# Changing a nanobody's interface with a ParE toxin

Target, the ParE toxin of an Actinomyces ParDE toxin-antitoxin system: MRSYVVRYLPRAQQELADAGLSVLEVSGDVDSAVRTVRHIVTVINSLSTMPSRHRVYTPSRSLSREYRYVRADQHLAFYWVDDESATVTVVRIIHVRADISRHLE

Starting binder, a 118-residue nanobody: QVKLEESGGGLVQAGGSLRLSCAASGRTFSILLMGWFRQTPGKERELVAAILLDDGRTHYADSVKGRFTISRDNAKSTVYLQMNSLKPEDTAVYYCAALDLFRPGAYWGPGTQVTVSS

A model of the two together, with the target as the first chain:
């Protein structure tokens, strides 16, 4: 079984932090914020194996690259797979209620 | 592994100011956000302020807005809490916390006592 290195673009790291901060703001509970971030990270870490098993995002407009995505509770993690380098790049972490077409290029 | 160390606590008269520092050491490159929490005996720990380390966005509890300012110095891996117009109700142990990208769970400092006399 081929293993992929999972890395985050700076925007995705920031969006992960935003997810944690949002839970902290709403709940006032650091444990809830930690659980949310941990769950997202756990789902993303699973992309180290068979990362192409998840759906390709097919927007109404053309994008410069093929995005795959995986759901972690209330968020979608969008990523690229590079089979030559065995690398998964997490590009965005977007709340499921956001207008996704507005956030991708 | 990340270690957090608070400093700057102490005794101050009401209306006074203190500046808390929290220095992070170890593998600090993956810390996403840092914050300050406080706890009085018999009560739950409550959020005071938080800051995102990438872009500097902040959040404050309503009870401290306009009086406290959180800031960061990424070169020193340090966050600060400037506490102005202190009230006796601000008396608590203040804890620094950090949320890390690669570790489950928050890192916590040992805490620093802030006492505001009336």
């Amino acid at each position: 079984m081929r293993s992929y290195v999972v890395r985050y673009l700076p925007r995705a790291q920031q969006e992960l932090a935003d997810a944690g901060l949002s839970v902290l703001e709403v709940s006032g509970d650091v444990d809830s914020a930690v659980r949310t971030v941990r769950h997202i990270v756990t789902v993303i870490n699973s992309l180290s194996t068979m990362p192409s098993r998840h759906r390709v995002y097919t927007p109404s407009r053309s994008l410069s690259r093929e995005y795959r995505y995986v759901r972690a509770d209330q968020h979608l993690a969008f990523y690229w797979v590079d089979d030559e380098s065995a690398t998964v790049t997490v590009v965005r972490i977007i709340h499921v209620r956001a207008d996704i077409s507005r956030h991708l290029e | 592994q990340v270690k957090l160390e608070e400093s700057g606590g102490g005794l101050v008269q009401a209306g006074g100011s203190l500046r808390l520092s929290c220095a992070a050491s170890g593998r600090t490159f993956s810390i996403l956000l840092m914050g300050w929490f406080r706890q009085t005996p018999g009560k739950e720990r409550e959020l005071v302020a938080a800051i995102l380390l990438d872009d500097g966005r902040t959040h404050y509890a309503d009870s401290v807005k306009g009086r406290f300012t959180i800031s960061r110095d990424n070169a020193k891996s340090t966050v600060y809490l400037q506490m102005n117009s202190l009230k006796p109700e601000d008396t608590a142990v203040y804890y620094c916390a950090a949320l890390d990208l690669f570790r489950p769970g928050a890192y916590w400092g040992p805490g620093t006592q802030v006492t505001v006399s009336s």

The site is mostly helical. On the target, Leu16, Ala17, Leu21, Leu24, Val30 and Val37 offer nonpolar surface, with Gln14, Asp18, Glu25 and Arg38 nearby. All three binder CDRs touch it, as do framework residues Phe37, Leu47 and Trp108.

Numbering is sequential along each chain, not by an antibody scheme, and every change is in the binder. All structures and binding outcomes here are computed, and none has been measured.

## Step 1: L52V/L99F/L101V

L52V/L99F/L101V seems to diminish predicted affinity, so the starting design stays. Binder Leu52 in CDR2 rests on target Ala17 and Leu21. In CDR3, Leu99 meets target Val37, and Leu101 meets Tyr8, Gln13 and Leu16. The variant has no reliable pose. Its replacements are all nonpolar, so shape may be the trouble.

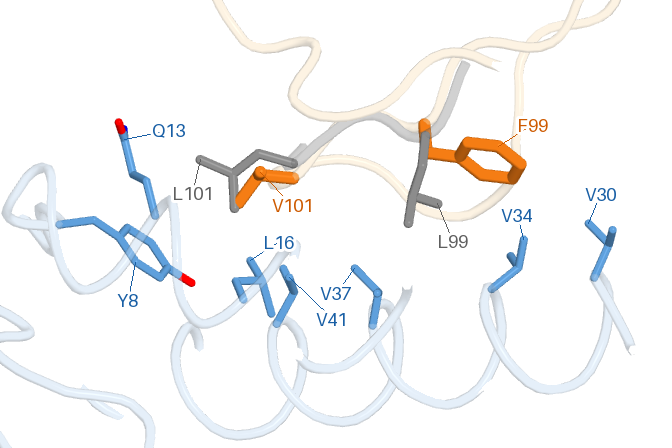
L101V and L99F near target Tyr8, Leu16, Val34 and Val37, with old side chains gray, new ones orange and target residues blue. Each close-up shows one of several predicted models, with close polar atoms joined by dashes; the text follows the consensus of the predictions, so the two can differ.

## Step 2: L52R/L99F

Next to the starting design, L52R/L99F is predicted to bind worse and is dropped. Its placement is uncertain. Arginine brings charge to target Ala17 and Leu21, while phenylalanine may crowd Val37. Both variants so far share Phe99, which makes it a suspect, though an unproven one.

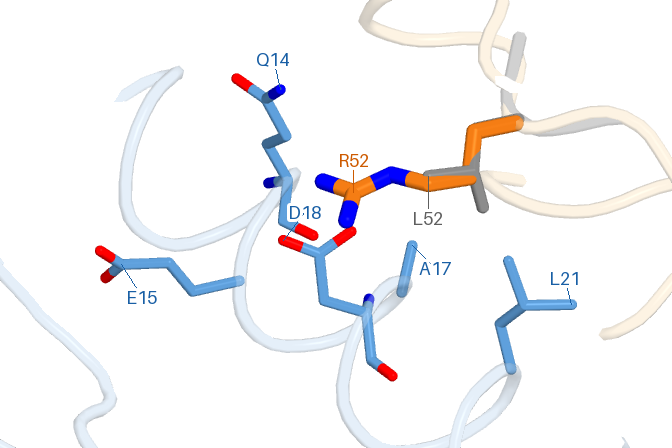
L52R, laid onto the earlier design's pose, near target Ala17, Asp18 and Leu21.

## Step 3: L101E

L101E gives a predicted affinity loss and is discarded. No dependable pose emerges, but this time a single change is responsible. Binder Leu101 lies against target Tyr8, Gln13 and Leu16, and a carboxylate there would probably shed water without finding a compensating charge.

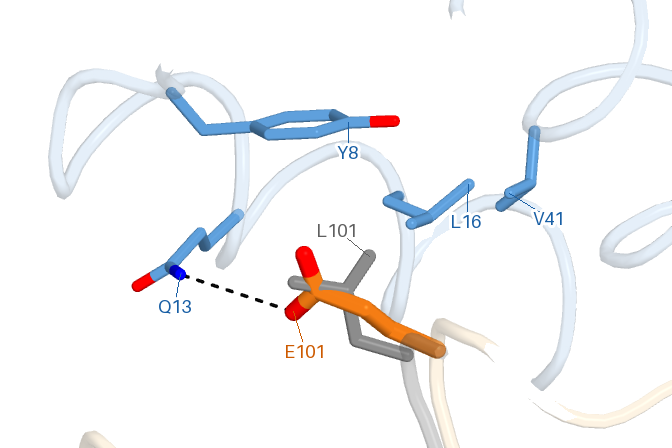
L101E beside target Tyr8, Gln13, Leu16 and Val41.

## Step 4: L33Q/H59R

With L33Q/H59R, the modelled grip loosens, and neither change stays. Binder Leu33 in CDR1 contacts target Leu21, while His59 in CDR2 hydrogen-bonds to target Glu25. Arginine could in principle pair with that acid, whereas glutamine makes a nonpolar contact polar. Without a trustworthy pose, I can't separate their effects.

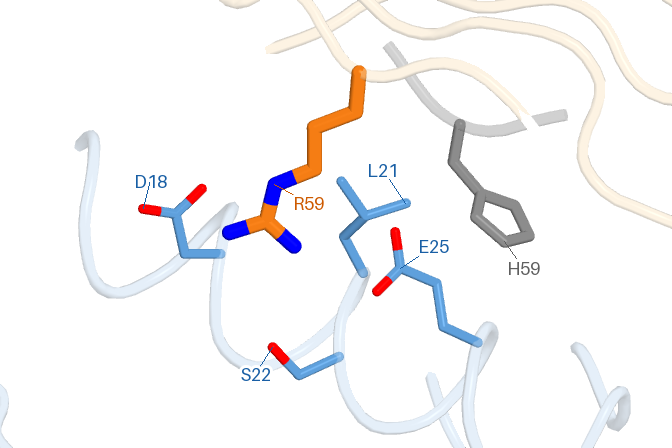
H59R near target Asp18, Leu21, Ser22 and Glu25.

## Step 5: L52I/L99I

L52I/L99I is predicted to be tighter and becomes the best design so far. Binder Ile52 keeps target Ala17 and Leu21 and adds Asp18. Ile99 sits on target Val34, where leucine met Val37, and binder Leu33 picks up target Gly20.

Isoleucine has leucine's size but branches nearer the backbone, which may fit these helix surfaces better. The credit belongs to the pair.

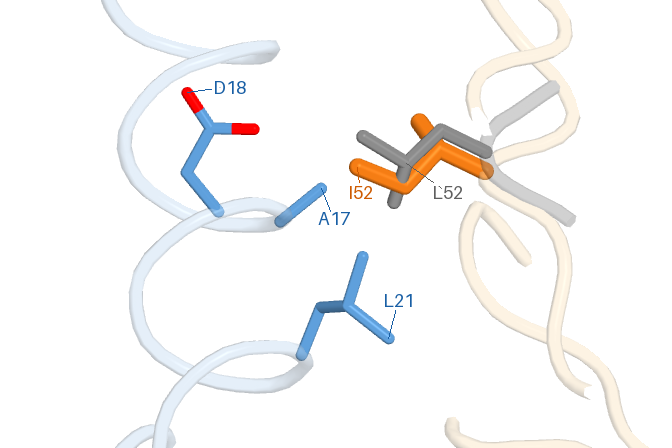
L52I against target Ala17, Asp18 and Leu21.

## Step 6: R57H/A106F

R57H/A106F brings a large predicted affinity loss and is set aside, with no credible pose. Binder Arg57 in CDR2 forms a salt bridge with target Asp18, which the shorter, mostly neutral histidine is unlikely to reproduce. Ala106 in CDR3 only grazes target Val30 and Val34, but the gap may be too small for a phenyl ring.

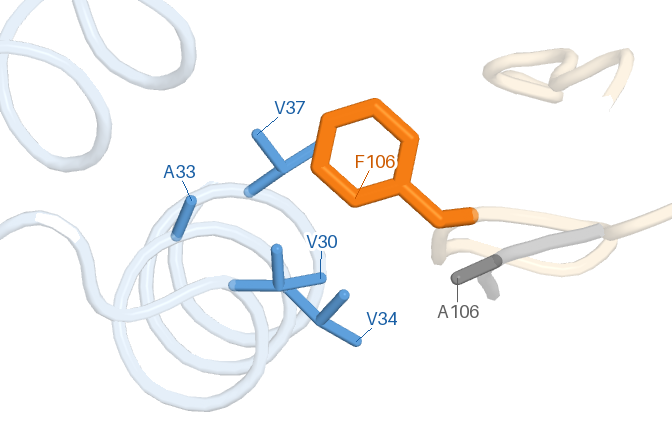
A106F near target Val30, Ala33, Val34 and Val37.

## Step 7: L33W/I52L

L33W/I52L seems to cut predicted affinity sharply, so it isn't kept. Binder Leu33 lies over target Gly20, close to the helix backbone, where tryptophan may be too bulky. I52L also reverts the side chain covering target Ala17, Asp18 and Leu21. The pose is too uncertain to confirm a clash.

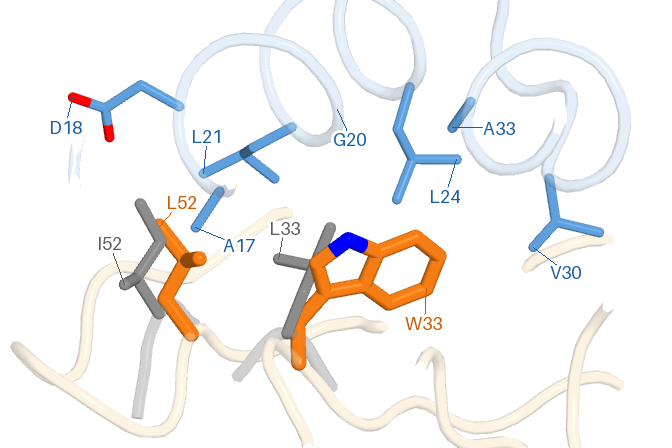
L33W and I52L near target Ala17, Asp18, Gly20 and Leu21.

## Step 8: L32K/L33M

Next to the best design so far, L32K/L33M is expected to bind worse and is dropped. In CDR1, Met33 retains target Gly20 and adds Leu21, but Lys32 gives up leucine's contact with target Ala17 and merely brushes Gln13. That suggests lysine is the costlier change, although neither is tested alone.

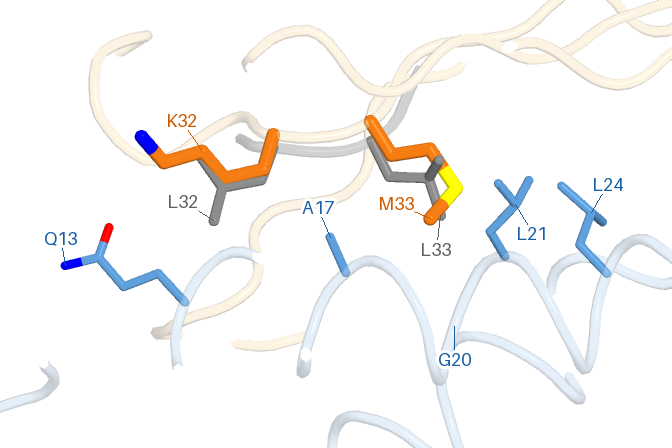
L33M and L32K near target Gln13, Ala17, Gly20 and Leu21.

## Step 9: L33P/I99L

L33P/I99L leads to a steep predicted loss, leaving the step 5 design in place. No convincing pose is found. Proline shortens the side chain facing target Gly20 and may bend CDR1, while I99L undoes the isoleucine resting on target Val34.

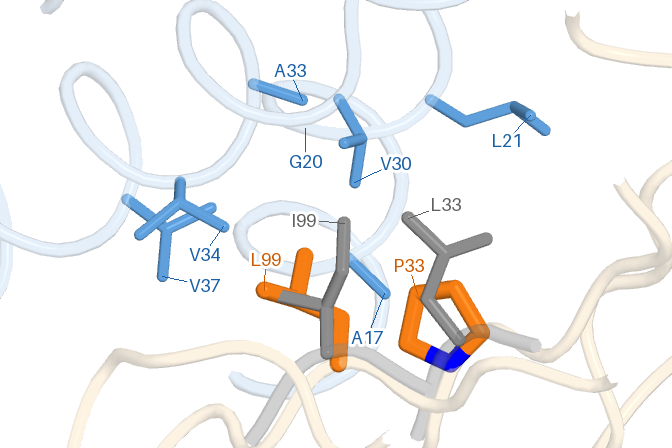
I99L and L33P near target Gly20, Leu21, Val30 and Val34.

## Step 10: L101V/F102G

Under L101V/F102G the computed grip slackens, and the pair is discarded. Binder Val101 meets target Val37 in place of Leu16. Binder Leu32 also reaches Val37, while Leu33 loses target Gly20.

Position 102 has no lasting target contact either way, though glycine could make CDR3 floppier. Valine may simply be too short to reach Leu16.

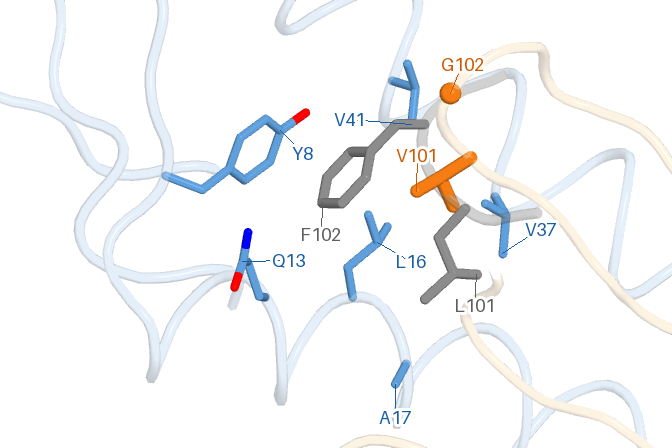
L101V and F102G near target Tyr8, Leu16, Val37 and Val41.

## Step 11: L33R/L101T

L33R/L101T is probably much looser in the prediction and goes no further. The model cannot place it reliably. Arginine puts a charge over target Gly20, and threonine offers a short, polar side chain to target Leu16, so both plausibly spoil nonpolar packing.

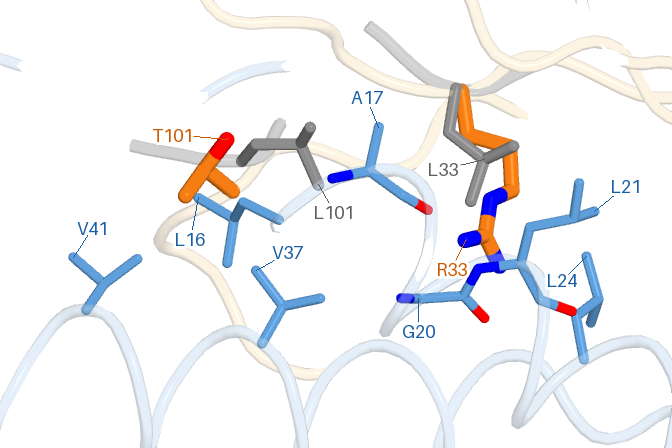
L101T and L33R, laid onto the earlier design's pose, near target Leu16, Gly20 and Leu21.

## Step 12: G105P/A106D

G105P/A106D shows a large predicted drop in affinity and is rejected. Binder Gly105 skims target Val34, and Ala106 skims Val30 and Val34. Proline restricts a backbone that glycine leaves free, and aspartate places charge beside those valines. Either could explain why no firm pose results.

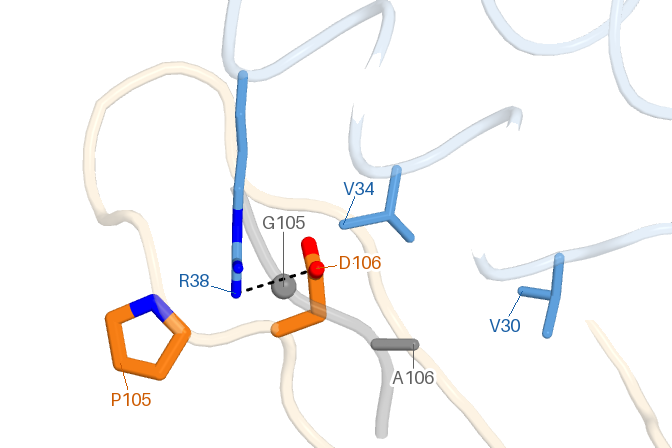
A106D and G105P near target Val30, Val34 and Arg38.

## Step 13: R57M/I99L/F102L

R57M/I99L/F102L seems to weaken predicted binding greatly, so nothing carries forward. Methionine cannot make arginine's salt bridge to target Asp18, leucine again displaces the isoleucine on target Val34, and binder Phe102 has no persistent contact to lose. With the pose unresolved, the cause stays open.

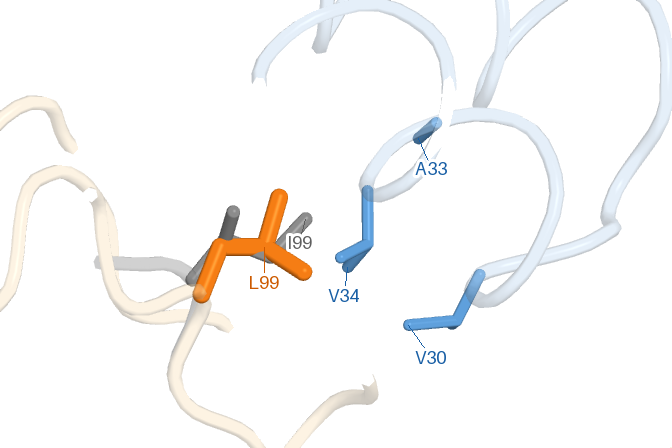
I99L near target Val30, Ala33 and Val34.

## Step 14: R57S/P104V

R57S/P104V is predicted to bind about as well as the best design so far, which stays. Binder Ser57 loses the salt bridge to target Asp18 and only brushes Leu21. In CDR3, Val104 leans on target Arg38 as proline does.

So the bridge looks dispensable here, unless valine compensates. That cautions against blaming steps 6 and 13 on losing arginine alone.

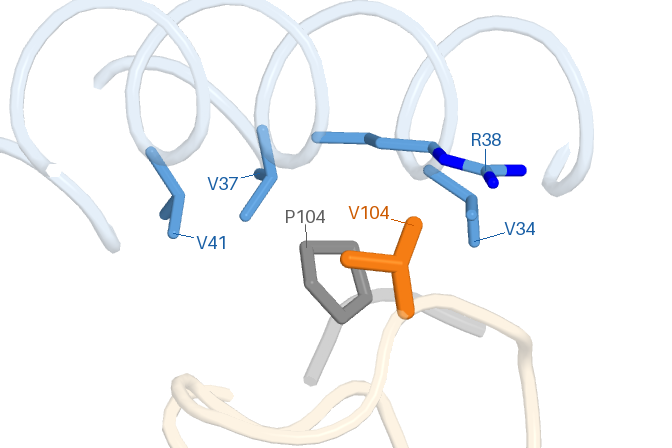
P104V near target Val34, Val37, Arg38 and Val41.

## Step 15: D55S

D55S yields a large predicted affinity gain and becomes the best design so far. In CDR2, Asp55 by now hardly meets target Gln14, whereas Ser55 settles against it. Binder Arg57 adds contact with target Leu21 and a salt bridge to Glu25, and the backbone of binder Leu101 gains a hydrogen bond to target Arg38.

This single change owns the result. My inference is that removing a negative charge near a helix carrying target Asp18 and Glu25 lets the binder seat better.

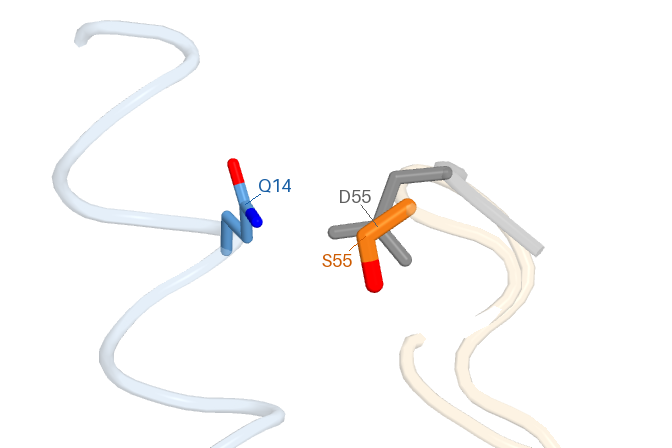
D55S beside target Gln14.

## Step 16: I52P/P104N

With I52P/P104N, the modelled grip stays about the same, and the step 15 design is retained. Binder Pro52 keeps target Leu21 but loses Ala17 and Asp18. Asn104, like proline at this stage, only skims target Val34 and Arg38.

Elsewhere, binder Arg57 gains a hydrogen bond to the backbone of target Asp18 and Ile99 reaches target Val30, while binder Arg103 loses a backbone hydrogen bond to target Arg38. These shifts may cancel.

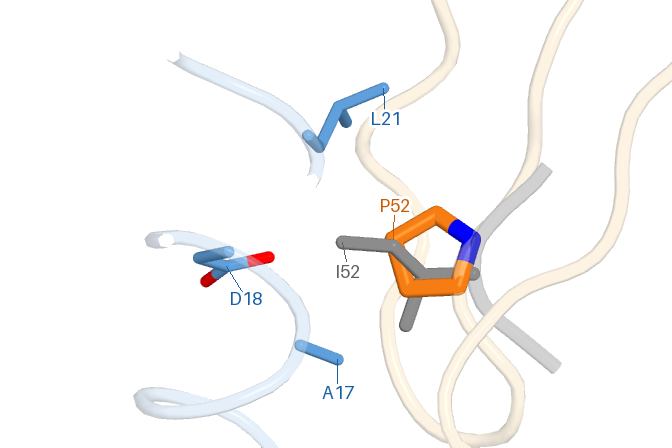
I52P near target Ala17, Asp18 and Leu21.

## Step 17: D54G/I99L

D54G/I99L comes out as probably looser in the computation and is dropped. In CDR2, Asp54 lightly touches target Pro10 and Gln14, and glycine just grazes Gln14. Binder Ile99 spans target Ala33, Val34 and Val37, but leucine keeps only Val34.

Binder Leu33 also loses target Ala17 and Gly20, and Leu47 loses Gly28. The thinner packing fits a preference for isoleucine at 99, though glycine may contribute. Evidently, removing a CDR2 acid guarantees nothing.

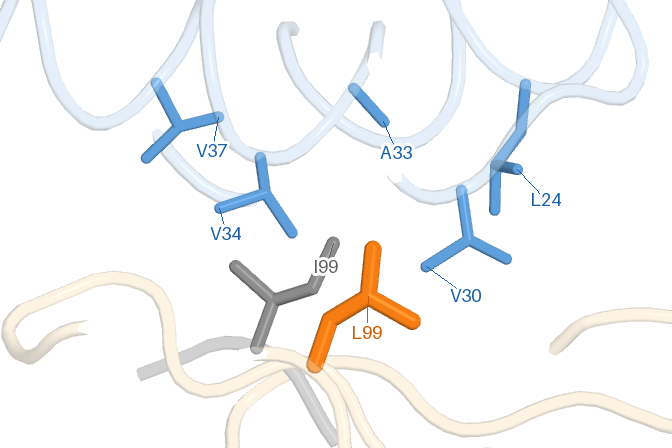
I99L near target Val30, Ala33, Val34 and Val37.

## Step 18: R57A/I99T

R57A/I99T brings a heavy predicted loss and is discarded, with no well-defined pose. Binder Arg57 now bridges to target Asp18 and Glu25, hydrogen-bonds to Ser22 and lies on Leu21, and alanine can replace little of that. Threonine keeps isoleucine's branching but puts a hydroxyl by target Ala33, Val34 and Val37. Either change could be costly.

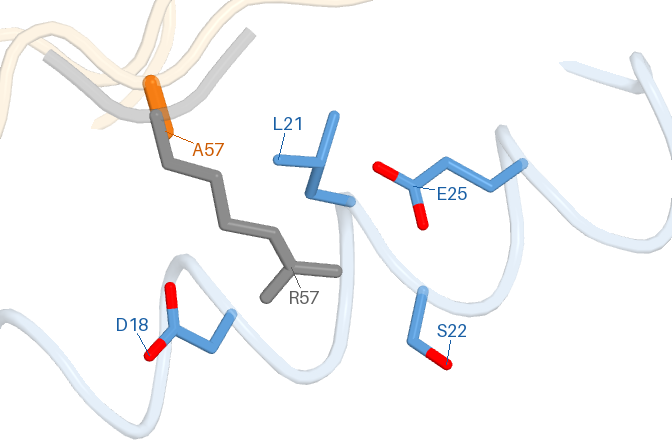
R57A near target Asp18, Leu21, Ser22 and Glu25.

## Step 19: L33I/L101M/A106P

L33I/L101M/A106P seems to enhance predicted affinity, and all three changes are kept. Binder Ile33 adds target Leu21 to Ala17 and Gly20. Met101 covers target Tyr8, Gln13 and Leu16, where leucine had Tyr8 and a backbone hydrogen bond to Arg38. Pro106 turns alanine's glancing contact with target Val30 and Val34 into real packing, while binder Ile99 trades target Val37 for Val30.

Each replacement plausibly improves the nonpolar fit without much added bulk, but none is isolated.

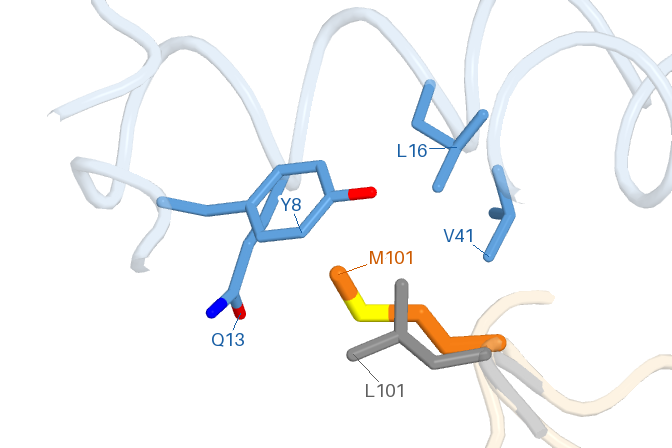
L101M against target Tyr8, Gln13, Leu16 and Val41.

## The resulting design

The best design overall carries L33I/L52I/D55S/L99I/L101M/A106P. It is predicted to bind far better than the start, with a confidently modelled interface.

Final sequence: QVKLEESGGGLVQAGGSLRLSCAASGRTFSILIMGWFRQTPGKERELVAAIILDSGRTHYADSVKGRFTISRDNAKSTVYLQMNSLKPEDTAVYYCAAIDMFRPGPYWGPGTQVTVSS

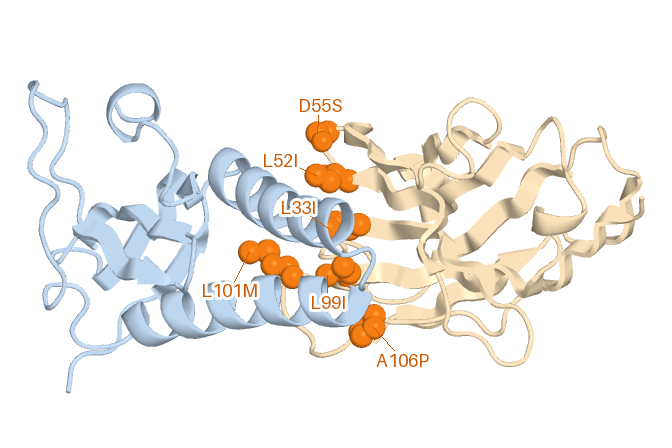
The final complex, with the target pale blue, the binder pale orange and side chains that differ from the start as orange spheres.

## What this target wants from a binder

The predictions favor medium-sized nonpolar side chains along the helices. Binder Leu32, Ile33 and Ile52 cover the target stretch from Leu16 to Leu21. Ile99 and Pro106 sit on target Val30 and Val34, supported at Val30 by framework Phe37 and Trp108, while framework Leu47 meets target Leu24. Position 101 does best with a long, nonpolar side chain reaching target Tyr8, Gln13 and Leu16.

In CDR2, the predictions clearly favor serine over aspartate at 55. Binder Arg57 suits target Asp18 and Glu25, and His59 rests on Glu25. There is some latitude, since the variants with Ser57/Val104 and Pro52/Asn104 each hold level.

The best-supported things to avoid are glutamate at 101 and aspartate at 55. Evidence from combined changes also argues against charge at 32, 33, 52 or 106, aromatic bulk at 33, 99 or 106, short side chains at 101, and leucine or threonine at 99.